Recognition of DCN1-like protein 2 by a helical minibinder

A tyrosine on the first helix of the target draws more of the starting binder's side chains around it than any other residue of the site. The target is the DCUN1 domain of DCN1-like protein 2 from Dictyostelium discoideum, and its partner is a minibinder of 89 residues. Every complex described here is a computed model, and every binding outcome is a prediction rather than a measurement.

Target sequence: HYTYLYTYIFNVHLDDDETIGPEGIARFCSDIGLAPDSFEILVLAWTMNASKMGYFSKNEFSSGFEKLQCSDLSTLKKQLNSTSQKLKHDSTKFTDLYKYAFGFASEVESKKSVDLGTAAEMLKLLLPEGPHTTNFAAFLCTQPNKSINKDQWLCFLEFSRTVKADLSNYDDSEAWPLLLDQFSEWVQ

Starting binder sequence: GKEEFIKIAREAVEKVANMSDEEKLKALEEMEKLMKEIIKGSSEEAKKDLEIVLEMLRFLMKKVREKDPRIERLIIDMLSNIAEGLESN

Computed backbone of the complex, before any changes:
């Protein structure tokens, strides 16, 4: 069934010919009743396959609304909340979202790295109940002028899932990236 | 009705490059009047979608008055979307 909602929202919030930027996204989030830095908005960006934090293209926007099949803003919010809750119980889809978030958060053209401040904030959003999230985010803030690469990012998800909060099962003979070995020493 | 709205919308899309601002506004105002009548005859479910169409028409009129340089693209995109949606039910 054809809807007018995405055409209206996209054209109202344009910052230029083809893109909604940060100001348009803020207005859009206000209209749907979600914070722009919420997990639900990250789920929306993931559904749209948006390539860059802070920006939605016309094609991204229409693709996302087609997948969600929403006809009004309250339905959109409800669908995003539902999808967000389902992700908590679907480790395969959550892993896909987690992998997506690295490229989405990267400010470099190559998408090979994310600055540590941005990485810390994204981890707090993605893994708020994780046993190491708060400490690892704090650890990252102590690192001078570094970025995280994709391997380190992915390994942290595995670390979060398998290493106990007290580090009692941490094994430094395993092939963890040096950053995680350093984190484990810093915590102790 | 609905058929008259679709005709006006499609003619505007086809002719937009050659329409004055006054002609654009007149067509949009006529479409707004027709859409209000269509909404009166609609189910409560359909009214939600059709109220968005009213907001789209008002947005376009605002952009014509502002002399927005994107107005031709906006008219083509938004009126085509509305006409297609009304035809599909």
């Amino acid at each position: 069934h054809y809807t007018y909602l995405y055409t209206y929202i996209f054209n109202v919030h344009l910052d230029d010919d083809e893109t909604i930027g940060p100001e348009g996204i803020a207005r859009f989030c206000s209209d749907i009743g979600l914070a722009p830095d919420s997990f639900e908005i990250l789920v929306l960006a993931w559904t749209m396959n948006a390539s860059k934090m802070g920006y939605f293209s016309k094609n991204e926007f229409s693709s996302g609304f087609e997948k969600l099949q929403c006809s009004d803003l309250s339905t959109l919010k409800k669908q995003l909340n539902s999808t967000s809750q389902k992700l908590k119980h679907d480790s395969t889809k959550f892993t896909d979202l987690y992998k997506y978030a690295f490229g989405f958060a990267s400010e470099v053209e190559s998408k090979k790295s994310v600055d540590l401040g941005t990485a810390a904030e994204m981890l707090k959003l993605l893994l708020p109940e994780g046993p190491h999230t708060t400490n690892f985010a704090a650890f990252l803030c102590t690192q001078p002028n570094k970025s995280i690469n994709k391997d380190q990012w992915l390994c942290f998800l595995e670390f979060s899932r398998t290493v106990k909060a007290d580090l009692s099962n941490y094994d430094d003979s395993e092939a963890w990236p040096l950053l995680l070995d350093q984190f484990s020493e810093w915590v102790q | 009705g609905k058929e008259e709205f679709i005709k006006i919308a499609r003619e505007a899309v086809e002719k937009v490059a050659n329409m004055s601002d006054e002609e654009k506004l007149k067509a949009l105002e006529e479409m707004e009047k027709l859409m209000k009548e269509i909404i009166k005859g609609s189910s409560e479910e359909a009214k939600k979608d059709l109220e968005i169409v009213l907001e789209m028409l008002r947005f376009l009129m605002k952009k014509v008055r502002e002399k927005d340089p994107r107005i031709e693209r906006l008219i083509i995109d938004m009126l085509s979307n509305i006409a297609e949606g009304l035809e599909s039910n």

That tyrosine, Y4, shares a helical face with the target's T7, Y8 and N11, and binder helices 3 and 4 lie against it. Each round mutates the baseline, meaning the best design so far. Mutated positions always belong to the binder.

Round 1 changes D to V at position 49, V to I at 53, M to V at 56 and M to N at 78, and the predicted verdict is unfavorable. In the baseline, the first three touch target Y4, and the methionines between them cover target T7, Y8 and N11. The mutant has no reliable placement, but shortening both methionines plausibly strips away packing.

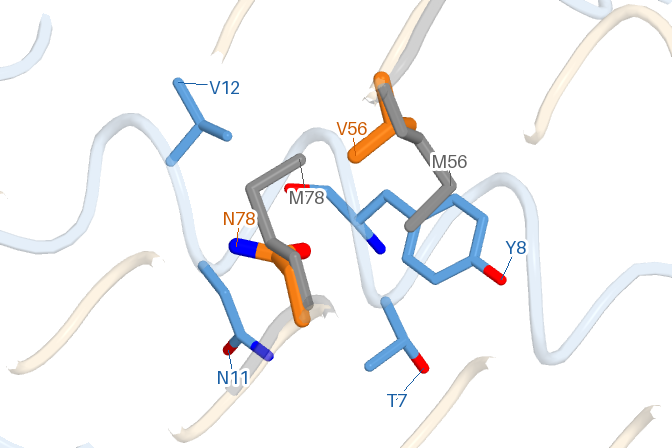
M to N at position 78 and M to V at 56 near target T7, Y8 and N11, with the old binder overlaid on the new pose, old side chains gray, new ones orange and target residues blue. The close-ups each come from a single predicted structure, whose polar contacts are dashed; the text counts only contacts that most of the models share.

In round 2, the expectation is that G to E at position 41 and L to R at 74 probably weaken binding. Binder G41 has no lasting contact, while L74 rests against target N11. The new arrangement is too uncertain to implicate either mutation.

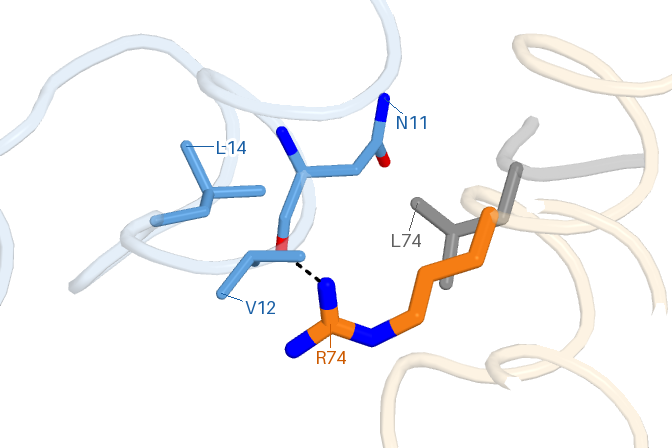
L to R at position 74, beside target N11, V12 and L14.

With round 3's S to P at position 43, E to M at 55, R to K at 70 and L to P at 86, predicted binding weakens. Originally, binder E55 meets target Y8, R70 grazes target L14 and D17, and L86 makes a backbone hydrogen bond to target Y4. No dependable pose emerges, though proline at 86 may distort the end of helix 4.

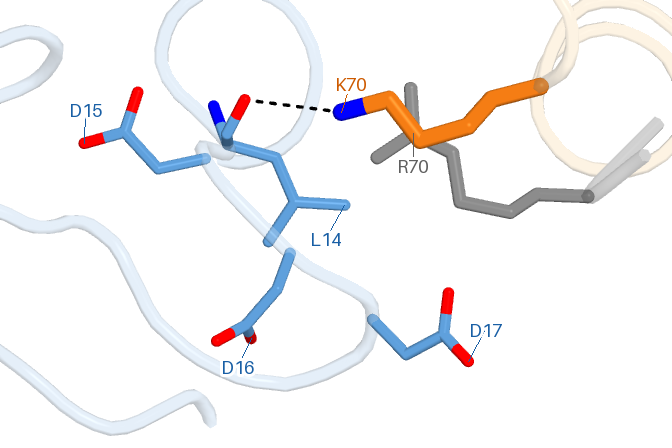
R to K at position 70, beside target residues L14 to D17.

Introducing F to N at position 59, D to Y at 77, I to S at 82 and E to V at 84 in round 4 is predicted to lower binding. Binder F59 had covered target N11 and V12, I82 had met target Y4, and D77 had bonded to target N11 and K58. The new contacts are unresolved, but losing two hydrophobic side chains and a salt bridge is a likely cost.

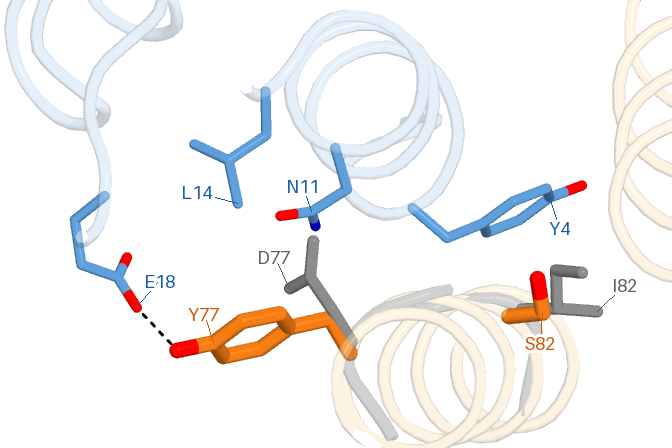
D to Y at position 77 and I to S at 82 near target Y4, N11, L14 and E18, with the old binder overlaid on the new pose.

Looking at round 5, I to F at position 52 and V to I at 53, the computed verdict is unfavorable. Binder I52 fits among target Y4, L5 and Y8, with V53 also against Y4. Larger side chains may crowd these rings, although the model offers no trustworthy geometry. The starting design remains the baseline.

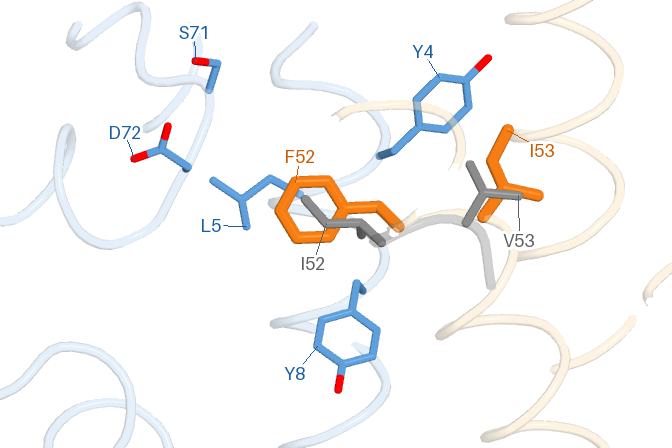
I to F at position 52 and V to I at 53, near target Y4, L5 and Y8.

For round 6, the prediction is that L to R at position 74 and N to T at 81 strengthen binding slightly. R74 replaces leucine's packing on target N11 with a hydrogen bond to its backbone. T81 gives up asparagine's hydrogen bonds to target Y2 and T7 and nestles against T3, Y4 and T7, where its methyl group may suit the surface. Nearby, binder F59 takes over from I52 against target Y8, and binder R73 bonds to the backbone of target D17. Both mutations enter the baseline.

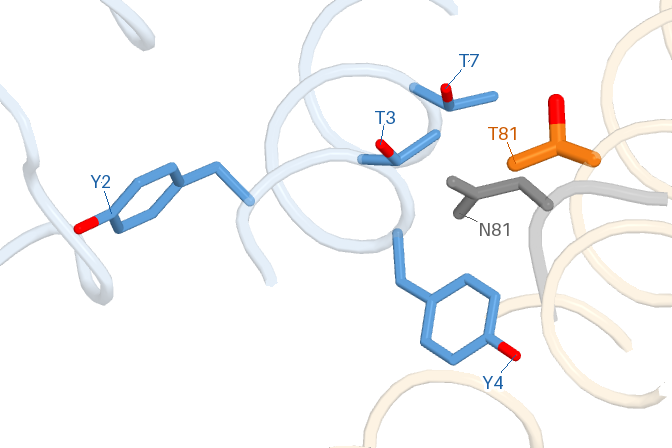
N to T at position 81, among target Y2, T3, Y4 and T7.

With D to Q at position 77 in round 7, modelled binding weakens. Aspartate forms a hydrogen bond with target N11 and a salt bridge with target K58. Glutamine is longer and neutral, so charge or reach probably matters, though its own contacts cannot be assigned.

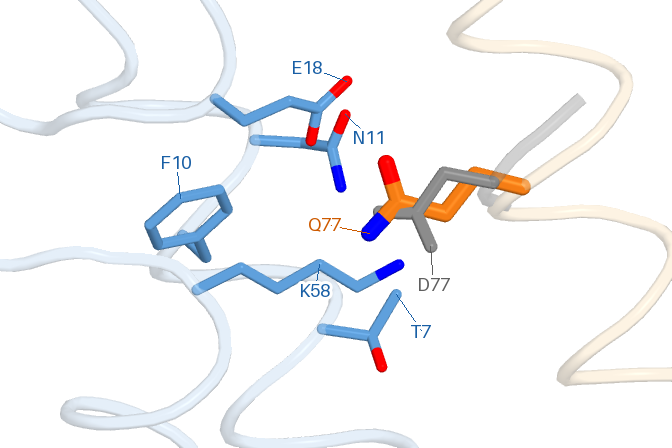
D to Q at position 77, near target N11 and K58.

Introducing T to N at position 81 in round 8 is expected to lower binding. The reversion removes the threonine that lies against target T3, Y4 and T7 and leaves the pose uncertain. Because binder R74 stays, this isolates a benefit of T81 in that background.

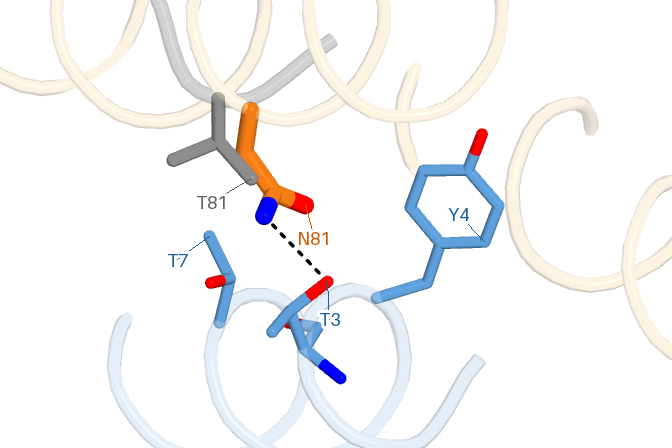
T to N at position 81, beside target T3, Y4 and T7.

Looking at E to P at position 55 in round 9, the predicted verdict is neutral. Proline only brushes target Y8, where glutamate packed, and neighboring contacts shift: binder I52, for example, regains target Y8 and loses L5. These exchanges may offset one another, and the baseline stands.

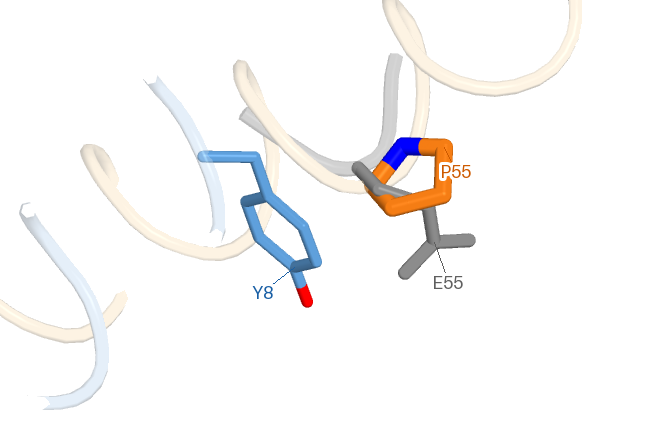
E to P at position 55, beside target Y8.

Round 10 makes V to L at position 53, R to N at 74, M to H at 78 and L to M at 86, and the forecast is much weaker binding. The old residues meet target Y4, Y8 and N11, and their replacements cannot be placed with confidence. As in round 1, a polar residue displaces binder M78, a suggestive but unisolated cause.

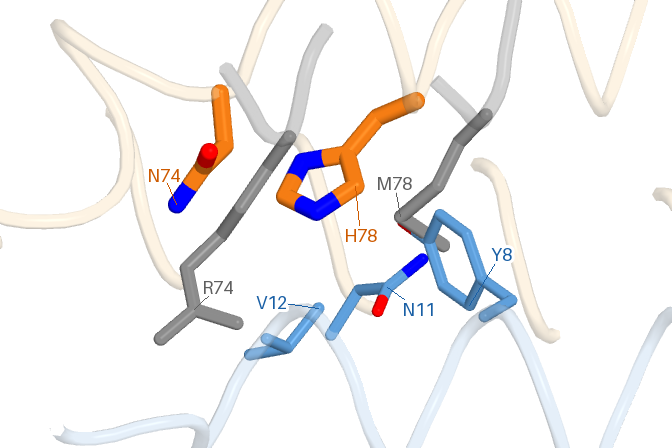
M to H at position 78 and R to N at 74 near target Y8, N11 and V12, with the old binder overlaid on the new pose.

With R to Y at position 73 in round 11, predicted binding improves greatly. Arginine lay against target D17 and bonded to its backbone, whereas tyrosine settles against target F10, L14 and E18. A broad ring probably buries the nonpolar F10 and L14 better than a flexible, charged chain can, despite the acidic loop next door. Y73 joins the baseline.

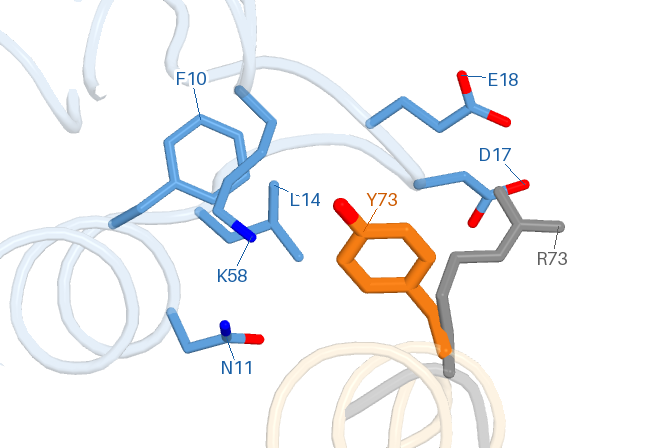
R to Y at position 73, near target F10, L14, D17 and E18.

In round 12, the expectation is that K to Y at position 48 leaves binding unchanged. Lysine skims target S71 and D72, and tyrosine gains a hydrogen bond to the S71 backbone. Such a peripheral bond may merely replace one to water. The mutation is not kept.

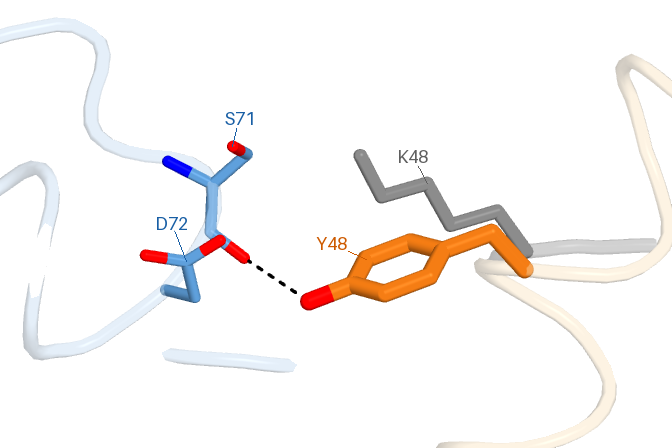
K to Y at position 48, beside target S71 and D72.

With E to A at position 55 in round 13, computed binding holds steady. Alanine still touches target Y8, suggesting that the contact needs no carboxylate. The baseline keeps E55.

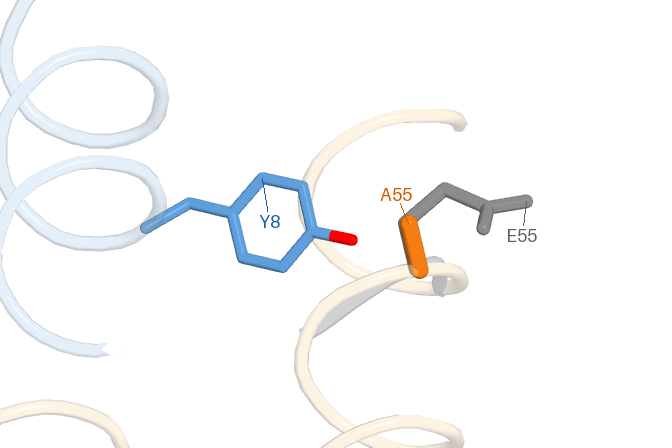
E to A at position 55, beside target Y8.

Introducing E to R at position 30, E to A at 55, I to K at 76 and S to A at 88 in round 14 is predicted to leave binding intact. A55 again meets target Y8, and the other positions make no persistent contact before or after. None is carried forward.

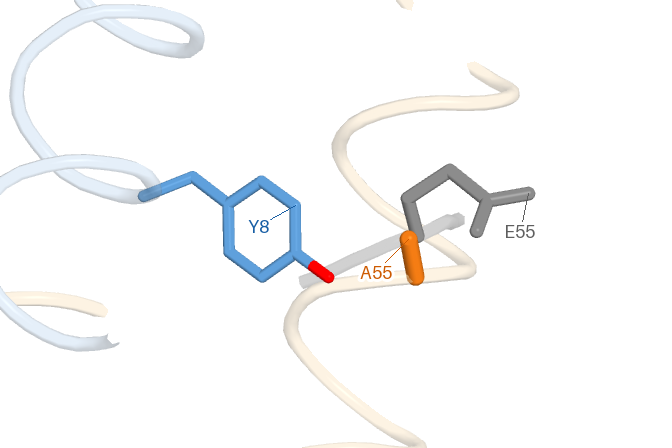
E to A at position 55, shown with target Y8.

Looking at round 15, E to Y at position 55 and R to M at 74, the modelled verdict is neutral. Y55 stays against target Y8, while M74 exchanges the bond to the target's N11 backbone for packing on L14. That hydrogen bond appears replaceable, and the baseline is unchanged.

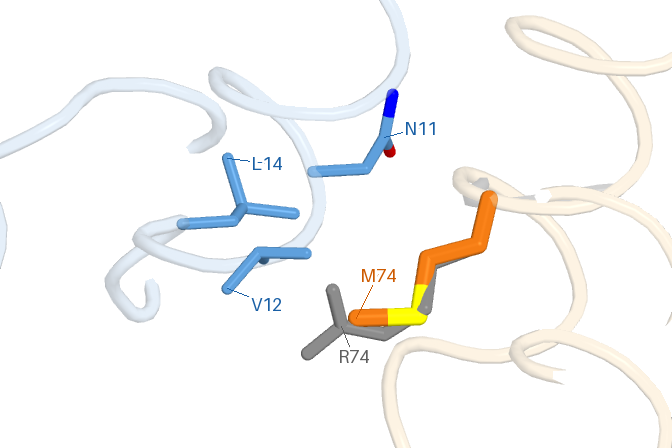
R to M at position 74, beside target N11, V12 and L14.

For round 16, the prediction is that Y to H at position 73 weakens binding sharply. Histidine leaves target F10, L14 and E18 and bonds to the D17 backbone, as arginine did. Its smaller, more polar ring seems unable to cover the patch, so Y73 stays.

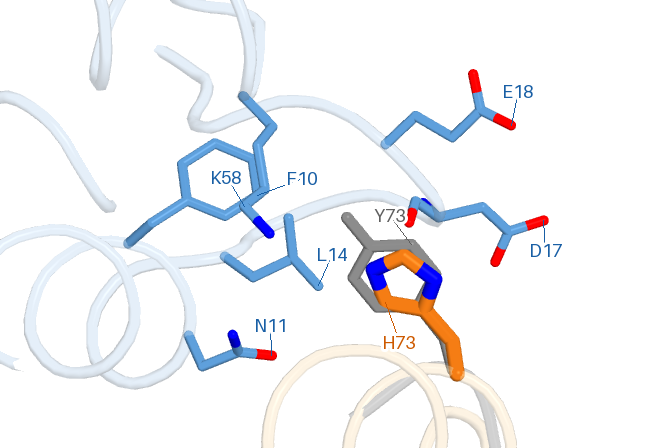
Y to H at position 73, near target F10, L14, D17 and E18.

With round 17's K to E at position 26, M to L at 31, Y to F at 73 and R to V at 74, predicted binding holds steady. The first two lie outside the interface, V74 rests on target N11, and F73 preserves the packing on target F10, L14 and E18. This suggests that tyrosine's ring matters more than its hydroxyl. The baseline is retained.

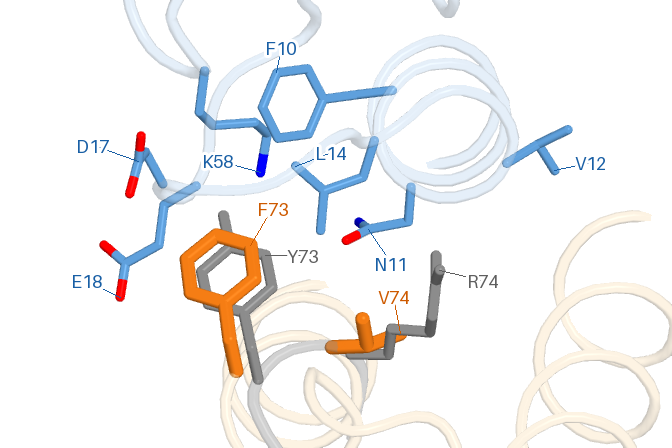
Y to F at position 73 and R to V at 74, near target F10, N11, L14 and E18.

Introducing K to R at position 7, K to G at 67, E to D at 84 and S to A at 88 in round 18 is expected to raise binding slightly. None holds a steady contact with the target before or after, so the contacts do not explain the gain. All four enter the baseline.

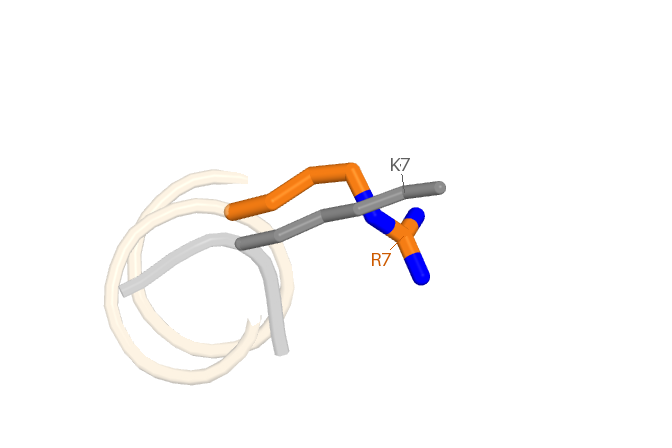
K to R at position 7, with no target residue near enough to draw.

Looking at F to L at position 59 in round 19, the predicted verdict is unfavorable. Leucine touches the same target residues, Y8, N11 and V12, but may cover them less fully than the ring. Binder R70 also moves from target D15 to salt bridges with D16 and D17, so the cause may not be purely local. F59 stays.

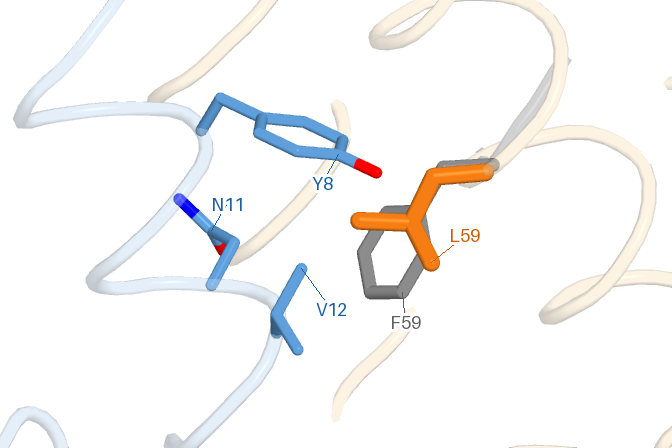
F to L at position 59, beside target Y8, N11 and V12.

The best design is the baseline from round 18, predicted to bind far better than the start, with moderate confidence in its modelled interface. It carries Y73, R74 and T81 at the interface, together with R7, G67, D84 and A88.

Final binder sequence: GKEEFIRIAREAVEKVANMSDEEKLKALEEMEKLMKEIIKGSSEEAKKDLEIVLEMLRFLMKKVREGDPRIEYRIIDMLSTIADGLEAN

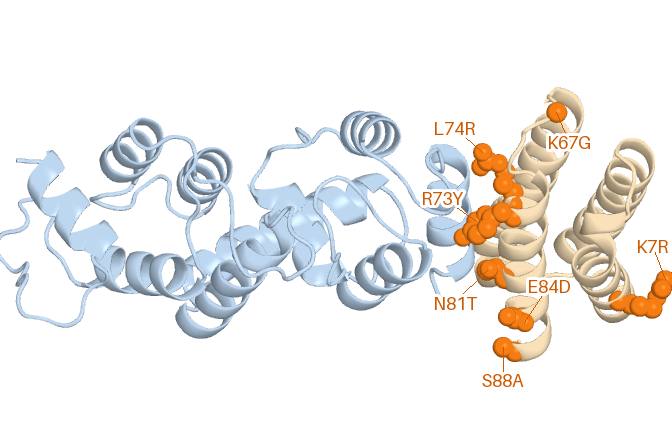
The whole final complex, with the target pale blue, the binder pale orange and side chains that differ from the start as orange spheres.

Against this target, the predictions most clearly favor tyrosine or phenylalanine at binder position 73, lying against target F10, L14 and E18. They also favor phenylalanine at 59 over target Y8, N11 and V12, aspartate at 77 for target N11 and K58, and threonine at 81 beside target T3, Y4 and T7. The binder's hydrophobic I52, V53, M56, M78 and I82 seem worth keeping around the target's Y4 and Y8, although that evidence comes only from combined mutations. Binder positions 55 and 74 accept varied side chains, and an added hydrogen bond from 48 brings no evident gain. The predictions disfavor arginine or histidine at 73, leucine at 59, glutamine at 77 and asparagine at 81, as well as combinations that crowd the target's two tyrosines or replace their nonpolar cover with polar groups.